# Tuning a nanobody against L-rhamnose mutarotase

The site on this Deinococcus L-rhamnose mutarotase poses a problem of mixed chemistry. Its helices and loops put charged side chains (Arg11, Glu17, Arg75, Asp82) among histidines, a threonine, a proline and tryptophans. A binder has to cover the nonpolar surface without stranding the polar groups. All structures and binding outcomes here are predicted, not measured.

Target sequence: MQRIASVIRLRPEHRDEYLRLHANPWPEVMATLRRVGVSNYSIFLHGDTLFSYLEFHGNSWEEAQAEIARDPKTREWWTHTDPCQEPVPGARPGEWWSTMTPVFLLE

Starting nanobody: QVQLVESGGGLVRTGGSLRLSCAASGSISSADVYKWYRQAPGLQREWIATIFPGGSVFYASSVEGRFTGSRENEETVYLYLNNLEPEDTAVYYCEVFLIDERQPYWGQGTQVTVSS

Numbering is sequential along each chain rather than by an antibody scheme. Each round mutates the running best, initially the starting nanobody.

## Round 1: F52Q

The binder's Phe52, in CDR2, rests against target His80. Computationally, the F52Q binder compares very favorably with the starting design and becomes the running best.

Gln52 keeps that packing and hydrogen-bonds to target Thr79 and His80, probably satisfying polar groups that a phenyl ring can only cover. The binder's Arg45 also gains a salt bridge to target Glu13, though it comes near the like-charged target Arg11.

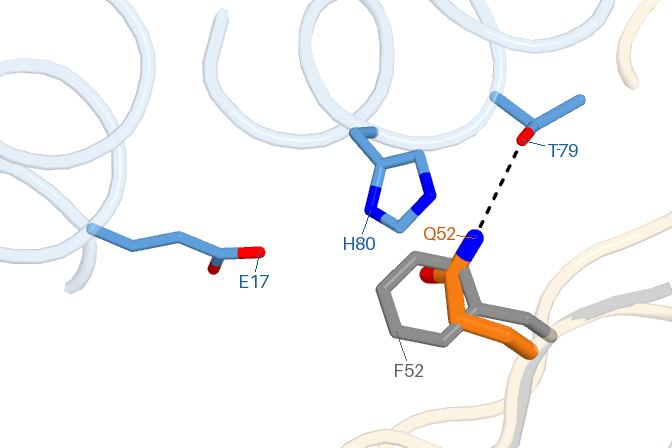
F52Q beside target Glu17, Thr79 and His80, with the old side chain gray, the new one orange and target residues blue. Dashes in these pictures mark polar contacts in a single prediction; the text goes by what most predictions agree on, which may be fewer bonds.

## Round 2: E95K, F97L and R102K

In the binder's CDR3, Glu95 pairs with target Arg11, Phe97 lies on target Asp82, Pro83 and Trp96, and Arg102 pairs with that aspartate while leaning on the tryptophan. With all three mutations present, the binder's predicted hold loosens drastically.

No reliable pose emerges. Lysine facing Arg11 is a plausible culprit, but simultaneous changes prevent assigning blame.

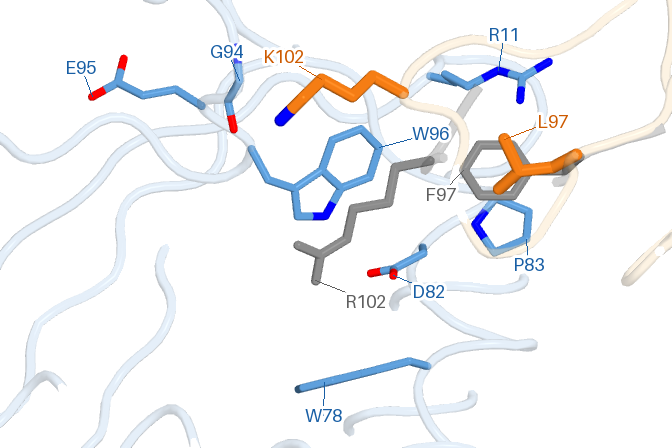
F97L and R102K, laid onto the earlier pose, near target Arg11, Asp82, Pro83 and Trp96.

## Round 3: Q52H and D100E

The binder's Gln52 hydrogen-bonds to target Thr79 and His80, while its Asp100 has no consistent partner. Together, Q52H and D100E likely give a much poorer binder than the running best.

His52 touches His80 without those hydrogen bonds. Glu100 gains a salt bridge to target Arg75, but the binder's Lys35 loses its own to target Glu17. The polar losses may outweigh the gain, although neither mutation is isolated.

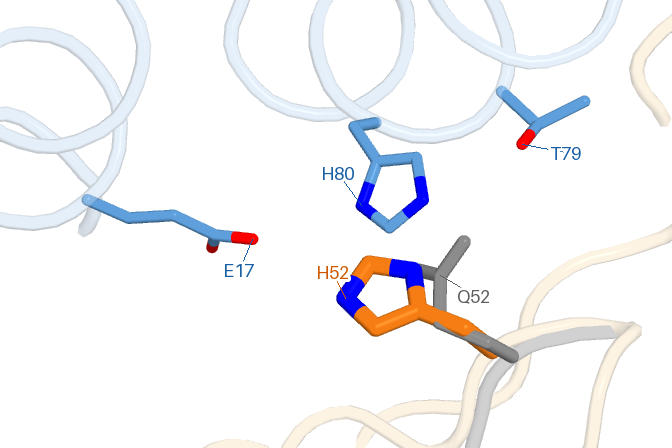
Q52H beside target Glu17, Thr79 and His80.

## Round 4: I99R

The binder's Ile99, in CDR3, packs against target Thr79. Carrying I99R, the nanobody is probably a far weaker binder.

The model cannot place it convincingly. A long cation may be unwelcome at a nonpolar contact near target Arg75.

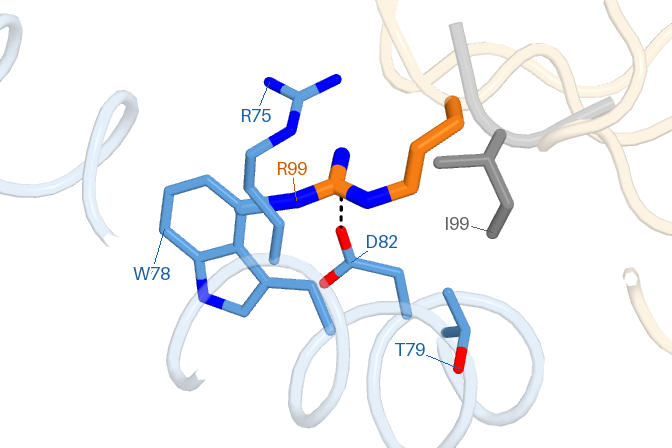
I99R among target Arg75, Trp78, Thr79 and Asp82.

## Round 5: I99A

This mutation shortens the same isoleucine on target Thr79. For I99A, the model expects binding to fall steeply.

Ala99 has no lasting contact, and the binder's Arg45 loses its salt bridge to target Glu13. Position 99 apparently needs enough nonpolar bulk to reach the helix.

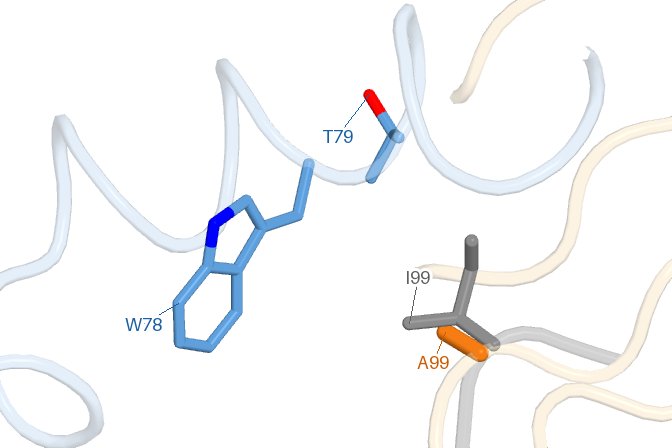
I99A beside target Trp78 and Thr79.

## Round 6: F58Y

The binder's Phe58, in CDR2, currently touches target His80. Computationally, the F58Y binder performs comparably to the running best, which stays unchanged.

Tyr58 makes the same contact, and its hydroxyl finds no partner, so the ring seems to do the work.

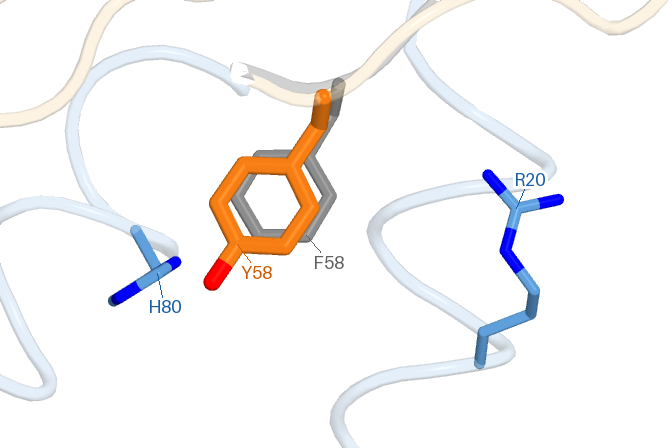
F58Y near target Arg20 and His80.

## Round 7: E95L

The binder's Glu95 forms a salt bridge with target Arg11. Once E95L is present, the predicted grip loosens severely.

No dependable pose is found. Leucine offers similar bulk without the charge, suggesting that Arg11 needs an acidic partner, which also fits the lysine in round 2.

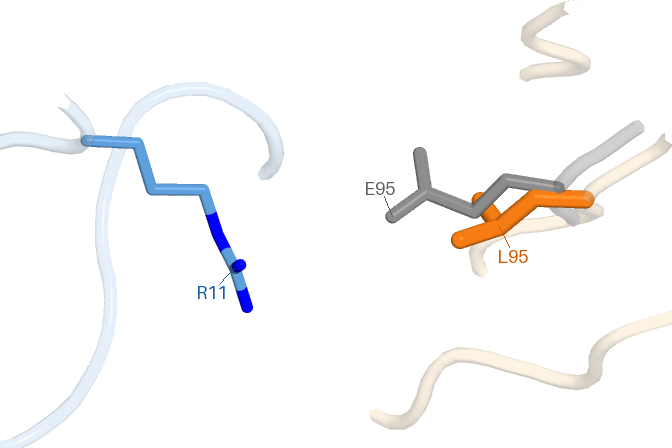
E95L opposite target Arg11.

## Round 8: R102E

The binder's Arg102 pairs with target Asp82 and lies against target Trp96. R102E likely makes a far poorer binder than the running best.

The complex has no trustworthy pose. Glutamate would face another carboxylate and give up arginine's broad, flat contact with the indole, and either could be costly.

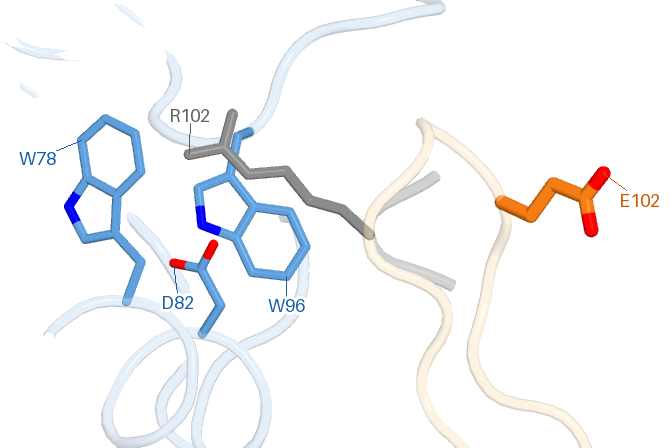
R102E, laid onto the earlier pose, near target Trp78, Asp82 and Trp96.

## Round 9: A31R, Q52Y and L98I

The binder's Ala31, in CDR1, grazes target Thr79, its Gln52 hydrogen-bonds to target Thr79 and His80, and its Leu98 has no steady contact. Carrying A31R, Q52Y and L98I, the nanobody is probably a stronger binder, and all three carry forward.

Arg31 packs on Thr79 despite the like charge of target Arg75 nearby. Tyr52 stays against His80 and hydrogen-bonds to target Glu17, as does the binder's Thr50. Ile98 remains unengaged, and the binder's Arg45 leaves target Glu13 and Arg11. Better pairing of Glu17 may help, but no mutation can take sole credit.

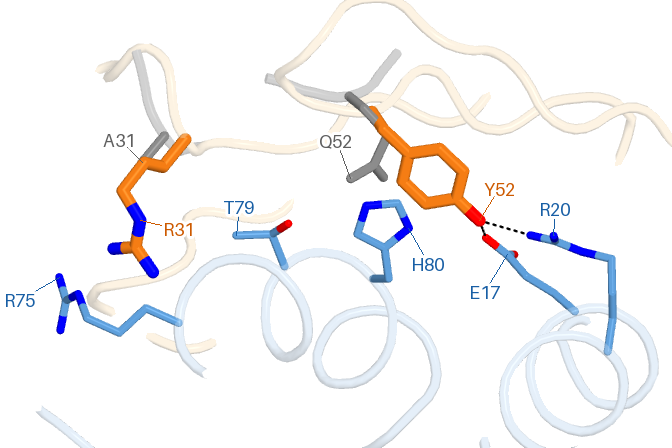
Q52Y and A31R with target Glu17, Arg75, Thr79 and His80.

## Round 10: V57T and I99M

The binder's Val57 has no regular partner, and its Ile99 now touches target Thr79 and Pro83. For V57T with I99M, the model expects binding to rise, making this the running best.

Thr57 stays out of contact, while Met99 lies along target Trp78, Thr79 and Asp82. A flexible, uncharged chain plausibly follows this helix better than a branched one, though a contribution from V57T cannot be excluded.

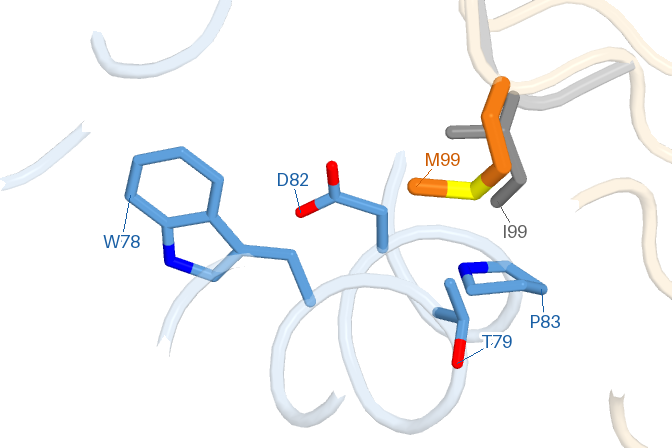
I99M against target Trp78, Thr79, Asp82 and Pro83.

## Round 11: V33N

The binder's Val33, in CDR1, sits on target Thr79 and Pro83. Computationally, the V33N binder roughly matches the running best, and valine stays.

Asn33 keeps the proline contact and trades packing on Thr79 for a hydrogen bond to its backbone, apparently an even exchange.

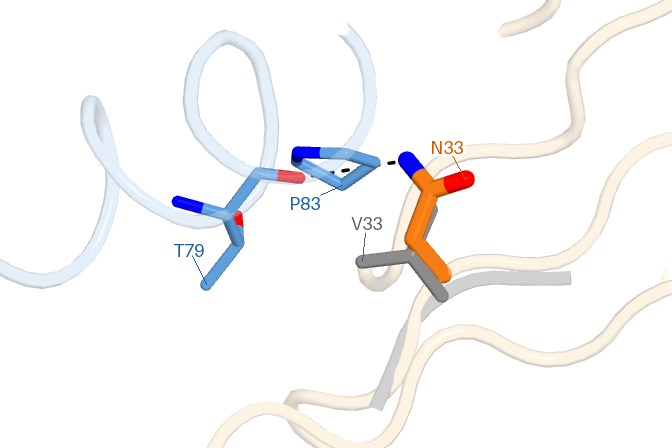
V33N beside target Thr79 and Pro83.

## Round 12: F97L

The binder's Phe97 covers target Asp82, Pro83 and Trp96. With F97L alone, the modelled hold loosens sharply.

Leu97 no longer reaches Trp96, so the aromatic ring probably matters for spanning this patch. The binder's Lys35 also shifts, leaving target Glu17 for hydrogen bonds to target His14 and the Pro83 backbone, close to the positive target Arg11.

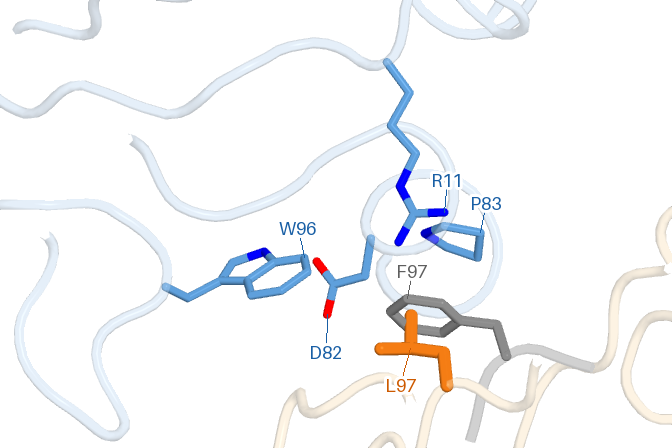
F97L near target Arg11, Asp82, Pro83 and Trp96.

## Round 13: V33Y

Here a large ring replaces the binder's valine on target Thr79 and Pro83. V33Y likely yields a much poorer binder than the running best.

The model settles on no clear pose. Since asparagine is tolerated, size is a likelier problem than polarity.

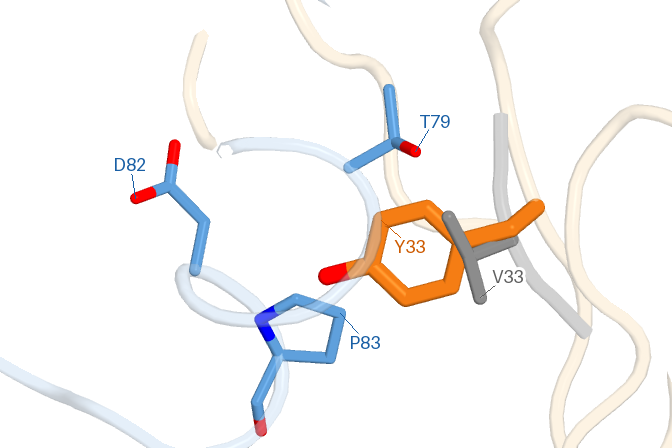
V33Y near target Thr79, Asp82 and Pro83.

## Round 14: R31A, F58Q and M99I

By now the binder's Arg31 packs on target Arg75 and Thr79 and hydrogen-bonds to the Arg75 backbone. Its Phe58 rests on target Glu17 and Arg20, and its Met99 on target Trp78, Thr79 and Asp82. Carrying R31A, F58Q and M99I, it is probably a weaker binder.

Ala31 and Gln58 only brush the target, Ile99 retains just Thr79, and the binder's Thr50 loses its hydrogen bond to Glu17. Thinner packing overall may explain the decline, with each mutation's share unknown.

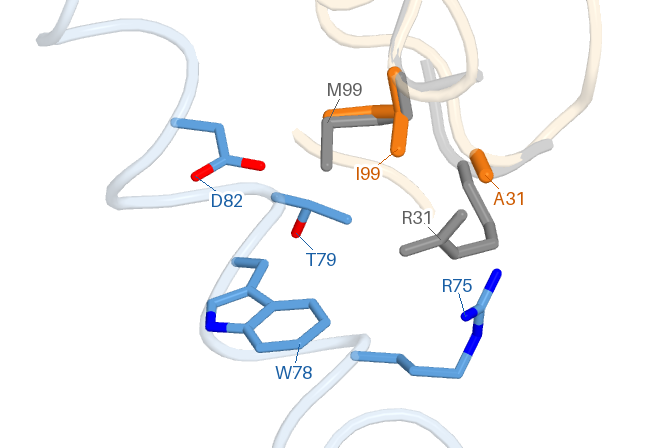
M99I and R31A beside target Arg75, Trp78, Thr79 and Asp82.

## Round 15: Y34F, Y52F and M99R

The binder's Tyr34 has no steady contact, its Tyr52 engages target Glu17 and His80, and its Met99 lines the helix around target Thr79. For Y34F, Y52F and M99R together, the model expects binding to plunge.

No credible pose results. Phe52 lacks the hydroxyl for Glu17, and Arg99 already fared badly alone, but their effects cannot be separated from each other or from Y34F.

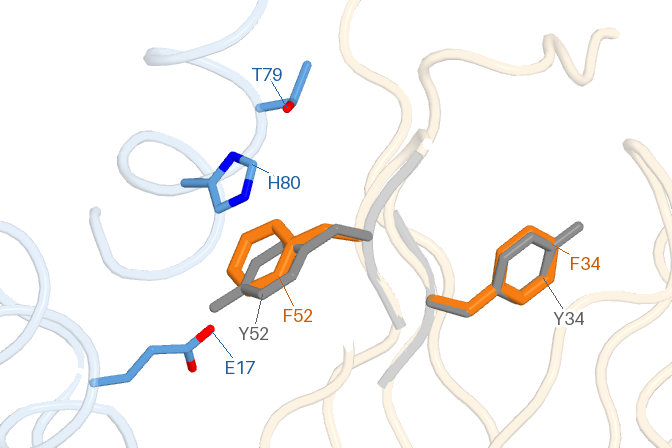
Y52F and Y34F, laid onto the earlier pose, with target Glu17, Thr79 and His80.

## Round 16: K35H

The binder's Lys35, in CDR1, touches target His14 and Pro83 and pairs with target Glu17. Computationally, the K35H binder compares very unfavorably with the running best.

His35 keeps only His14, and the binder's Thr50 also lets go of Glu17. Shorter and mostly neutral, histidine probably lacks both the reach and the charge needed.

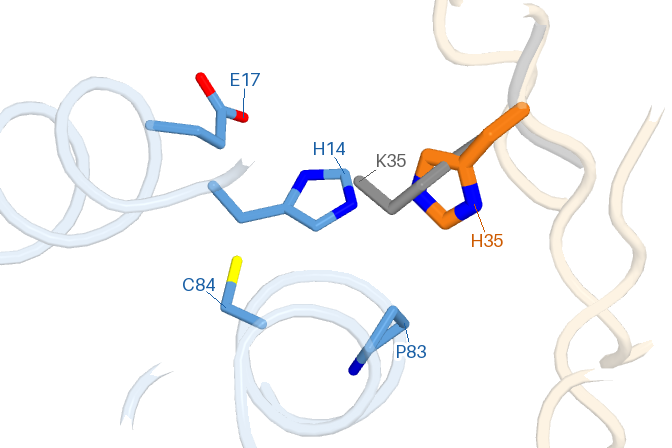
K35H among target His14, Glu17, Pro83 and Cys84.

## Round 17: Y52V

The binder's Tyr52 hydrogen-bonds to target Glu17 and packs on target His80. With Y52V present, the predicted hold slackens greatly.

Val52 still touches His80 but cannot bond to Glu17, and the binder's Arg31 loses its hydrogen bond and its packing on target Thr79. Across the variants here, packing without a hydrogen bond seems insufficient.

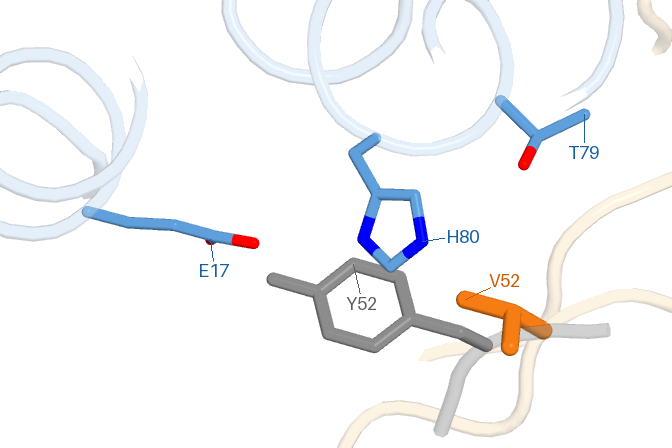
Y52V beside target Glu17, Thr79 and His80.

## What this target wants from a binder

The overall best is the round 10 design, carrying A31R, F52Y, V57T, L98I and I99M. It is predicted to bind far better than the start, with a confidently modelled interface.

Final sequence: QVQLVESGGGLVRTGGSLRLSCAASGSISSRDVYKWYRQAPGLQREWIATIYPGGSTFYASSVEGRFTGSRENEETVYLYLNNLEPEDTAVYYCEVFIMDERQPYWGQGTQVTVSS

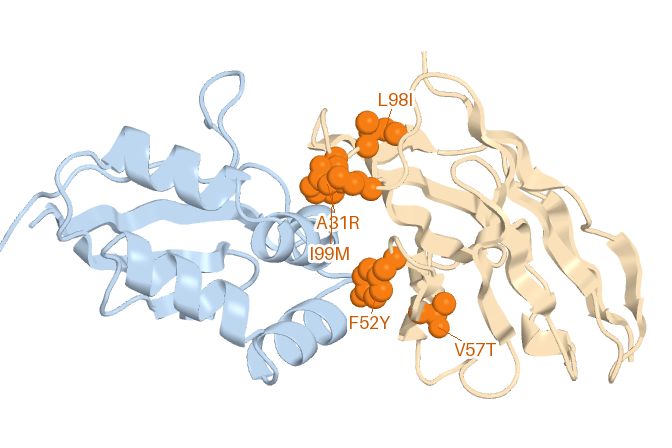
The final complex, with the target pale blue, the binder pale orange and side chains that differ from the start as orange spheres.

The predictions favor matched charges: binder Glu95 against target Arg11, binder Lys35 against target Glu17, and binder Arg102 against target Asp82. They favor an aromatic residue at binder position 97 that reaches target Trp96, and a sizeable uncharged chain such as methionine at 99, along the Thr79 helix. Position 52 does best when it both packs on target His80 and hydrogen-bonds, as glutamine and tyrosine do.

Binder position 33 accepts compact valine or asparagine, and 58 takes phenylalanine or tyrosine. Arg31 adds packing but is never tested alone, nor are the framework residues Tyr37 and Trp47 varied where they meet target His14.

The predictions argue against removing or reversing the paired charges, crowding position 33, shrinking 97, putting alanine or arginine at 99, or leaving 52 without a hydrogen bond.